Q: The target is a peptidase C51 domain-containing protein from Astrithrvirus, possibly just one domain of it: MMHDKAAEYIGINAERKRGLMNYYNENCARFVKPSRRYYIKDGDNWCAMFTSVIANMYGLSPDQFPYEVSVGEQVKLARQMGIYTANMELAKPDDLIIFDWQGVNGWPDHVGFIKEIKNGVITTIEGNYKGTVGGRIIAMNSKFINGVIRL

The starting design is a 77-residue minibinder: QEGLSLKELQDLVERLAIEALEKMIALGIDVSDDVIPAADGSEDDEGLSEEEKAAKFRRMIAKYRRMIAAAEALEAQ

Modelled complex:
């Protein structure tokens, strides 16, 4: 599953992080429409890039996955593709979980893979979690969850 | 947990955190504000020795075990 592939990167250092960024720029950025295309660089937030890299390595086409480097733009694209939902009852492992930690403008600010959903508890694998790849444990009804992108 | 490696302690923290959260949810306790770090390799808690990390994990283990025990006591009512 994609979250198993993502888990291989838990705890990566800066050199390996740059390798993922290079992979995105070489293999994923071309799937973003020219007006939005952006080549990610050191210092940028990279959680959406991470999801795009893992999806590409897993073999998802741009018809199946919303390739993007911005969380907000990734969710906007997912809505246009008809695969976004705020209904957490529909969430499954390998879906993208979307967070809004700021809460101020409703604009989502973080994204990761769902690893497991059990008994109302979600575990995740996320890029750019405390500067590396890691995960969190969160209640399915958390106020910080914006929704999921169903993959 | 005596003699556990740092990784084993971290895995135990994750398991107990999940169990504690599951039990609170089952009891109808509002957990919507809660975010519990999974066992992860992110940011090593910079500046902490392996011994200090292990002590941190042991405190978290004790915390979650107390939460689980409290939840179980309520379930027995």
């Amino acid at each position: 599953m994609m979250h198993d592939k993502a888990a291989e990167y838990i705890g990566i250092n800066a050199e390996r992080k740059r390798g993922l960024m290079n992979y995105y720029n070489e293999n994923c950025a071309r799937f973003v429409k020219p007006s939005r295309r952006y080549y990610i660089k050191d210092g940028d937030n990279w959680c959406a890039m991470f999801t795009s890299v893992i999806a590409n390595m897993y073999g998802l086409s741009p018809d199946q996955f919303p390739y993007e480097v911005s969380v907000g733009e990734q969710v906007k694209l997912a809505r246009q593709m008809g695969i976004y939902t705020a209904n957490m009852e529909l969430a499954k492992p390998d879906d993208l979980i979307i967070f809004d930690w700021q809460g101020v403008n409703g604009w989502p600010d973080h994204v990761g893979f769902i690893k497991e959903i059990k008994n109302g508890v979600i575990t995740t694998i996320e890029g750019n979690y405390k500067g590396t790849v890691g995960g969190r444990i969160i209640a399915m009804n958390s106020k910080f969850i914006n929704g999921v992108i169903r993959l | 947990q005596e003699g556990l490696s740092l990784k084993e302690l971290q895995d135990l923290v994750e398991r107990l955190a999940i169990e504690a959260l599951e039990k609170m949810i089952a009891l109808g306790i509002d957990v919507s504000d809660d975010v519990i770090p999974a066992a992860d390799g992110s940011e090593d808690d910079e500046g902490l020795s392996e011994e200090e990390k292990a002590a941190k994990f042991r405190r978290m283990i004790a915390k979650y075990r107390r939460m689980i025990a409290a939840a179980e006591a309520l379930e027995a009512q």

How does it sit on the target?

A: On the binder's first helix, I18, L21, E22 and I25 lie against target N119, G120, V121, T123 and I137. Binder I36 and A38 form a strand that pairs backbone to backbone with target I137 and G135, and the flanking loops reach target K143 and K130. All structures and binding effects here are computed and would need confirming by experiment. Residues numbered above 100 are the target's; the others are the binder's unless I say otherwise.

Q: The first round is E43Q. Is that affinity-enhancing, affinity-reducing or neutral?

A: Neutral, by prediction, so the starting design stays as the baseline, the best so far. Loop residue E43 rests against target K130, while glutamine only grazes it. That contact seems to add little in this design.

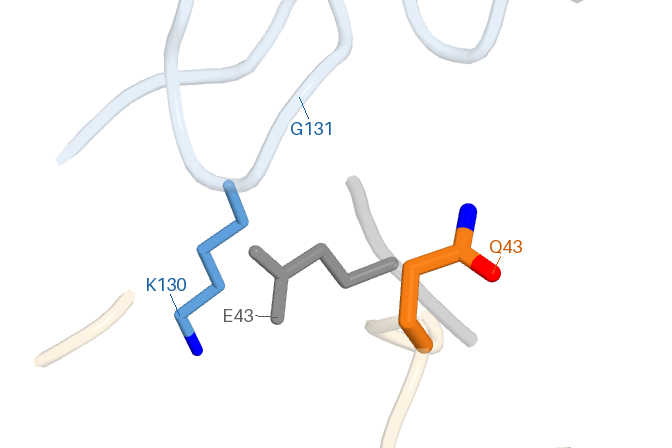
E43Q near target K130 and G131, with the old side chain gray, the new one orange and target residues blue. In every panel, a dashed line is a polar contact in that particular model; only those that persist from model to model count as bonds in the text.

Q: Does binding rise after I18Q?

A: No, it is predicted to fall. I18 lies against target T123 and I137, and with glutamine there is no reliable bound arrangement. Losing a hydrophobic contact from the helix may be the cause.

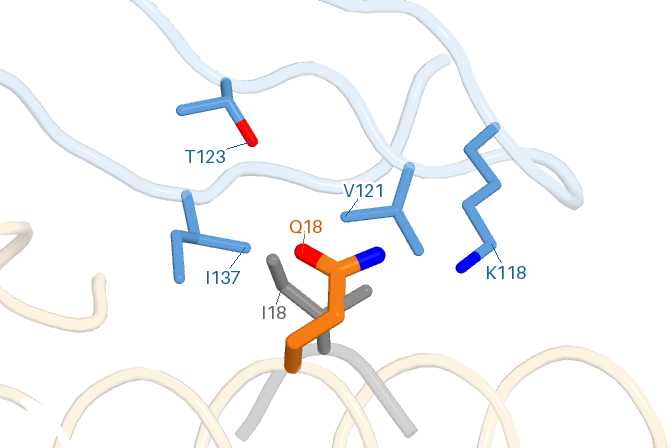
I18Q with target K118, V121, T123 and I137.

Q: What does S32E do to affinity?

A: It reduces predicted affinity. Loop residue S32 touches target N141 and hydrogen-bonds through its backbone to S142 and K143. The variant cannot be placed with confidence; perhaps a long, charged side chain fits poorly where the backbones come so close.

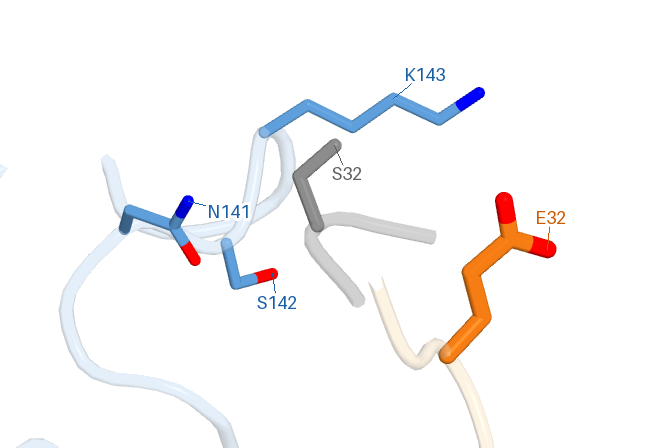
S32E laid onto the baseline pose, beside target N141, S142 and K143.

Q: Do E22D and A38I together make the binder less effective?

A: Yes, less effective in the prediction. E22 meets target N119 and V121, while A38 sits against G135 and R136. Aspartate shortens the first side chain and isoleucine adds a branch beside the paired backbone, but the resulting pose is uncertain and neither substitution can be singled out.

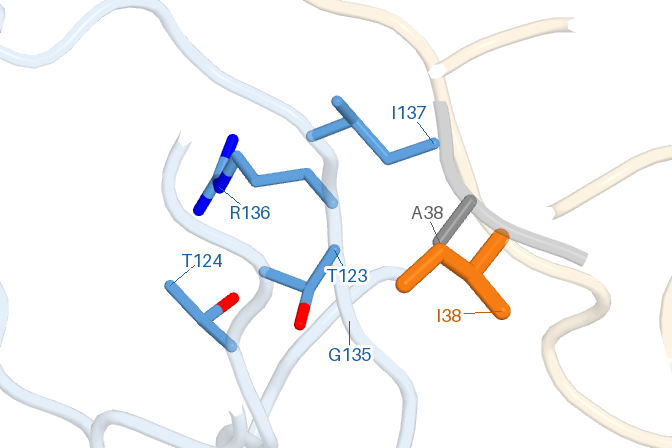
A38I with target T123, T124, G135, R136 and I137.

Q: How would you classify I18Q combined with A38W?

A: Strongly affinity-enhancing, as modelled, and it becomes the baseline. W38 keeps the backbone bond to G135, spreads its large ring system to reach target I10, K115, T123 and I137, and hydrogen-bonds to the backbone of T124. Q18 stays against I137 and hydrogen-bonds to E116 and T123. Elsewhere, E14 gains a salt bridge with K115, and I25 loses its packing against G120.

Since I18Q alone is unfavorable, tryptophan probably drives the gain, possibly by seating the helix where glutamine finds partners. A38W is not seen alone, though, so the result belongs to the pair.

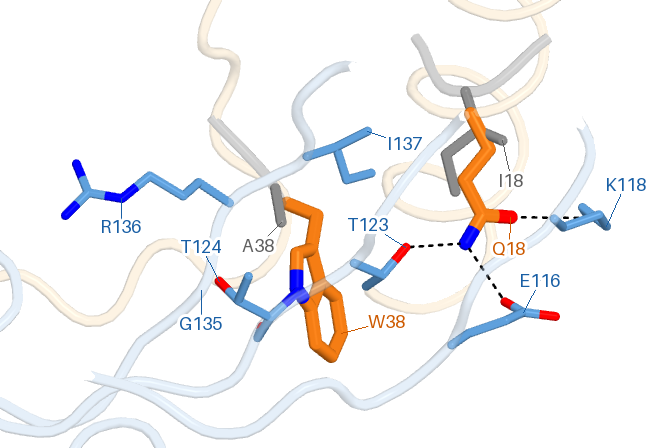
A38W and I18Q among target E116, T123, T124, G135 and I137.

Q: From that baseline, does binding rise with E22D plus E46D?

A: No, computed binding falls sharply, and no dependable pose emerges. In the baseline, E22 forms a salt bridge with K118 and a hydrogen bond with N119, and E46 touches target N13. Both substitutions preserve charge, which suggests that reach or backbone preference matters at one or both sites.

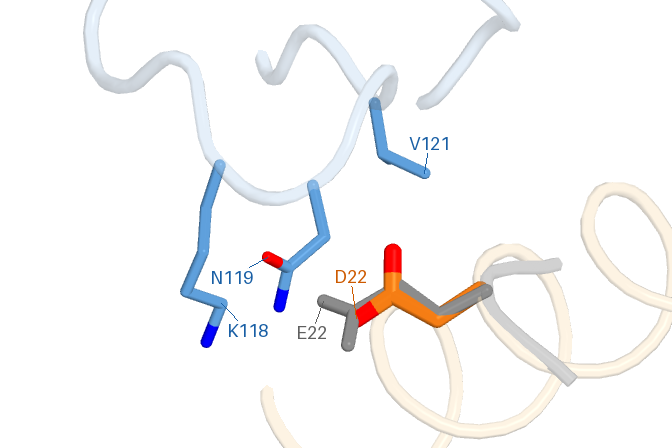
E22D overlaid on the baseline pose, with target K118, N119 and V121.

Q: What does E14Q do to affinity?

A: It is expected to reduce it. Glutamine still touches T123 but gives up the salt bridge to K115, and E22, S42 and E43 lose contacts too. The attraction to K115 apparently outweighs any repulsion between E14 and nearby E116.

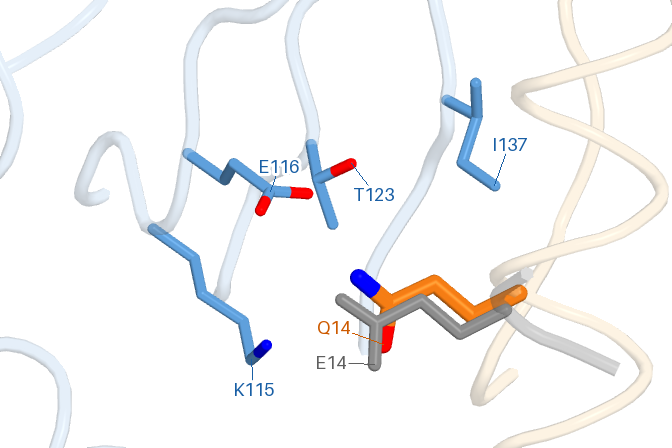
E14Q with target K115, E116, T123 and I137.

Q: Does A39S leave the binder less effective?

A: Yes, far less effective by prediction. Strand residue A39 nestles against target I10 and G134 and pairs with the backbone of G135. Serine still hydrogen-bonds to G135, but the backbone pairing and the contact with target I10 go, as does W38's contact with K115. A hydroxyl seems a poor match for this snug spot.

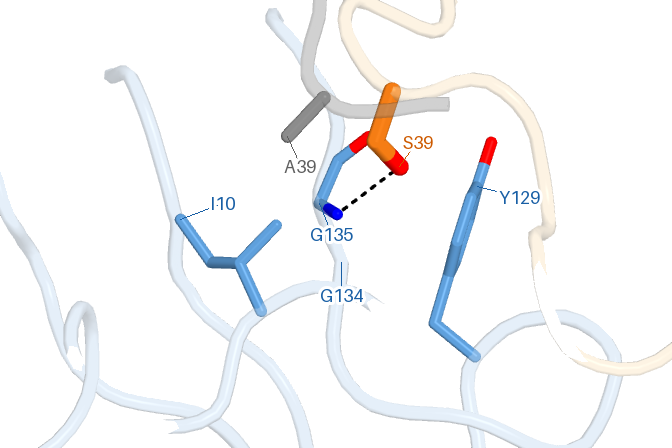
A39S beside target I10, Y129, G134 and G135.

Q: Is S42L enhancing, reducing or neutral?

A: It greatly reduces modelled affinity. S42 rests on K130, whereas leucine merely brushes target G11. Neighboring E43 loses its salt bridge with target K17 and its backbone bond to K130, so the bulky hydrophobic residue may be unsettling the loop.

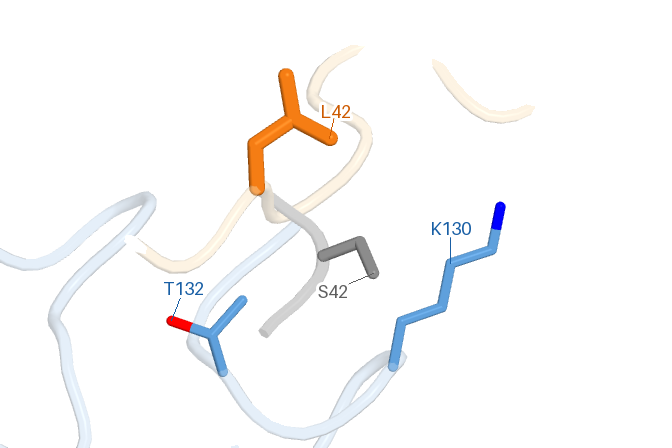
S42L with target K130 and T132.

Q: Does binding go up after Q18F with V35T?

A: No, the prediction is that it drops. F18 lies against K118, V121 and I137 but cannot make glutamine's hydrogen bonds, and L21 and E22 come away from V121. In the loop, the more polar T35 keeps W101, R136 and I138 as neighbors but loses F144. Either change could be responsible.

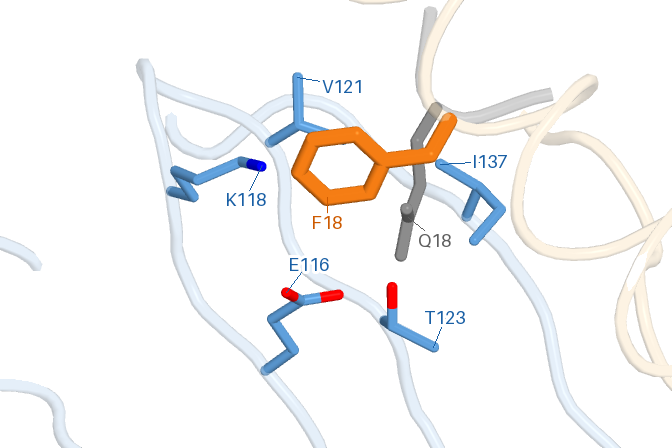
Q18F among target E116, K118, V121, T123 and I137.

Q: What happens to affinity with E22Q?

A: Predicted affinity rises, and Q22 joins the baseline. The salt bridge to K118 and hydrogen bond to N119 give way to a hydrogen bond with the backbone of K118, while packing against N119 and V121 remains. Glutamine has glutamate's reach but can also donate a hydrogen bond, which may be worth more here than a charge pair.

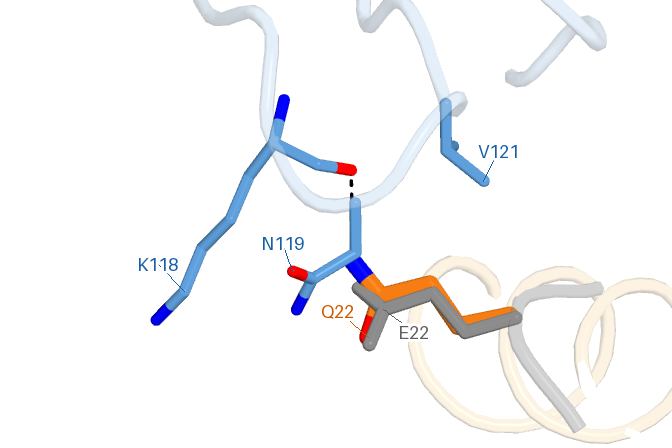
E22Q beside target K118, N119 and V121.

Q: Do Q18I and L21T weaken the binder?

A: Yes, greatly in the prediction, leaving no trustworthy pose. Restoring isoleucine removes the group that bonds to E116 and T123, and threonine offers less hydrophobic surface where L21 meets V121, I137 and I138. Both are plausible costs, and this round cannot separate them.

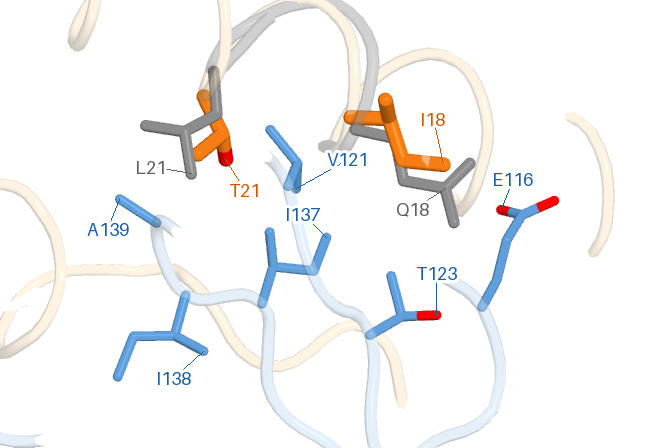
Q18I and L21T with target E116, V121, T123, I137 and I138.

Q: Which class does A39L fall into?

A: Strongly affinity-reducing, as computed. Leucine still touches target I10 and G134 but loses the backbone bond to G135. D40 also loses its hydrogen bond to Y129, and E43 its salt bridge to target K17. Taken with serine, this suggests that going beyond alanine's size disturbs the strand pairing, whether the addition is polar or hydrophobic.

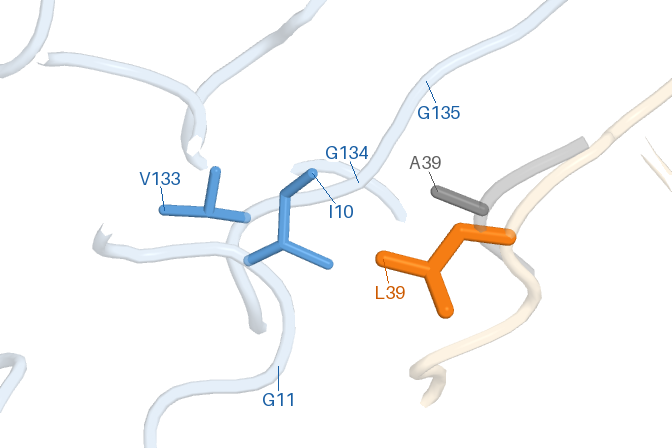
A39L with target I10, G11, V133, G134 and G135.

Q: With Q22 now in place, does binding rise after E14Q?

A: No, it is predicted to fall steeply. The K115 salt bridge disappears again, along with W38's contact with target I10 and hydrogen bonds from D40 and E43. Q22 gains a bond to N119, which evidently does not compensate.

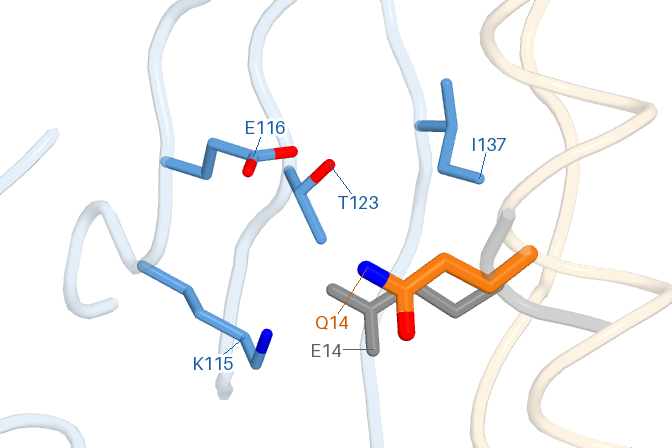
E14Q in the Q22 design, near target K115, E116, T123 and I137.

Q: What do Q10V and W38Q do to affinity?

A: They cut predicted affinity heavily, and the binder's placement becomes uncertain. Binder Q10 hardly reaches target I10, while W38 covers a broad patch. Losing the rings is the likelier cause, although the two changes are not isolated.

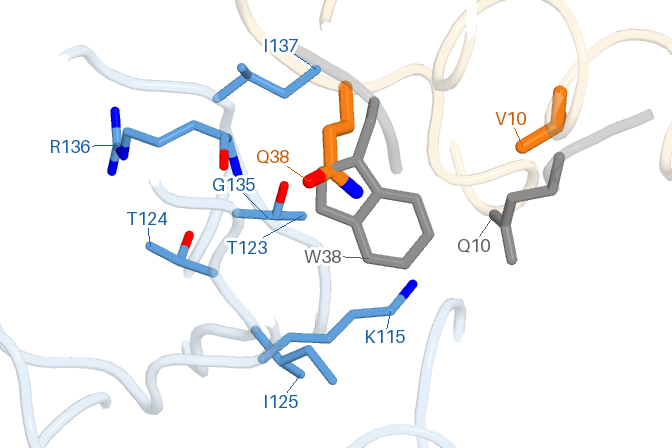
W38Q and Q10V, with target K115, T123, T124, G135 and I137.

Q: Is the binder less effective with I25V?

A: Yes, much less, as modelled. I25 only skims N119, G120, V121 and A139, and valine skims N119 and V121. Farther off, D40 loses its bond to Y129 and settles against K130. These small shifts do not explain so large a drop.

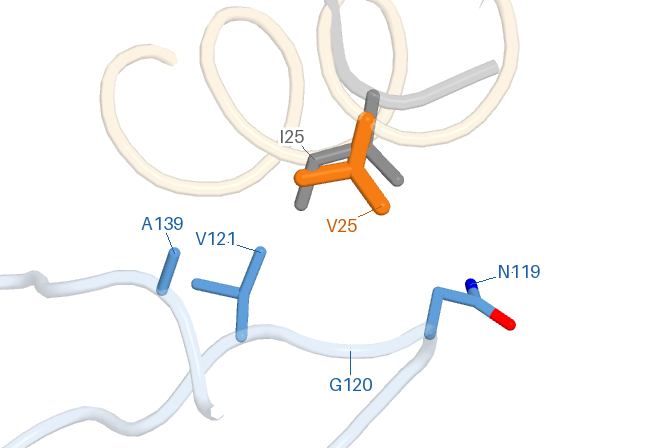
I25V near target N119, G120, V121 and A139.

Q: How would you classify I36L?

A: Affinity-enhancing by prediction, so it enters the baseline. L36 keeps the backbone bond to I137 but no longer packs against it, and A17 on the helix now does. Moving the side chain's branch outward may let the helix settle closer.

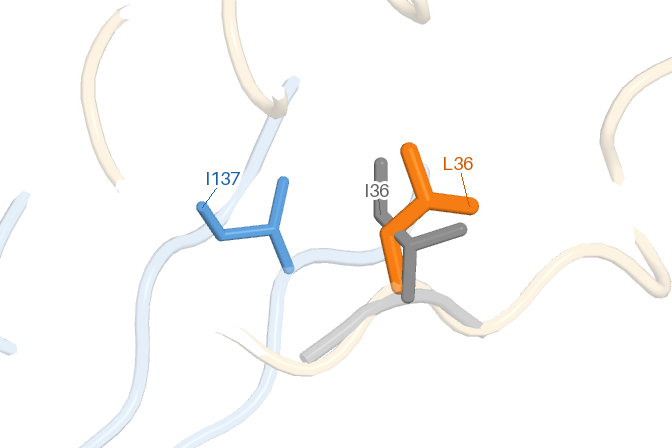
I36L beside target I137.

Q: Does binding rise after A70E?

A: No, computed binding stays about flat, and A70 is kept. This position on the second helix makes no lasting target contact with either side chain. D33 loses its salt bridge with K143, at no apparent cost.

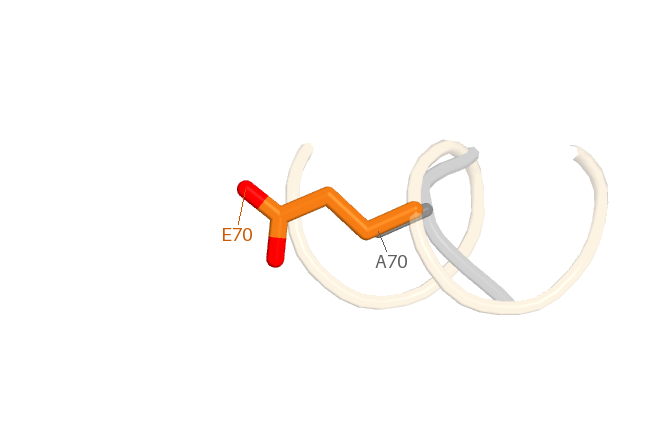
A70E, with no target residue close enough to be drawn.

Q: Which design is best overall?

A: The one carrying I18Q, E22Q, I36L and A38W. It is predicted to bind far better than the start, with a confidently modelled interface: QEGLSLKELQDLVERLAQEALQKMIALGIDVSDDVLPWADGSEDDEGLSEEEKAAKFRRMIAKYRRMIAAAEALEAQ

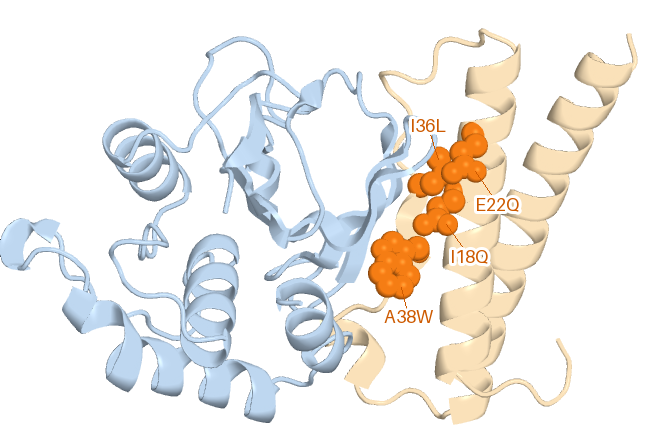
The final complex, with the target pale blue, the binder pale orange and side chains that differ from the start as orange spheres.

Q: So what does this target want from a binder?

A: The predictions favor a strand paired with target G135 and I137, with leucine at 36, a broad tryptophan at 38 and a small alanine at 39. On the helix, they favor a negative charge at 14 for K115, glutamine at 18 for E116 and T123 when W38 is present, hydrophobic L21 and I25, and glutamine at 22 for the backbone of K118. In the loops, they favor small serines at 32 and 42, and the best design keeps V35 against W101 and F144, and D40 against Y129 and K130.

They argue against enlarging 32, 39 or 42, neutralizing 14 or trimming 25. Shortening 22, replacing W38 and putting threonine at 21 or 35 also look unfavorable, though that evidence comes only from paired substitutions.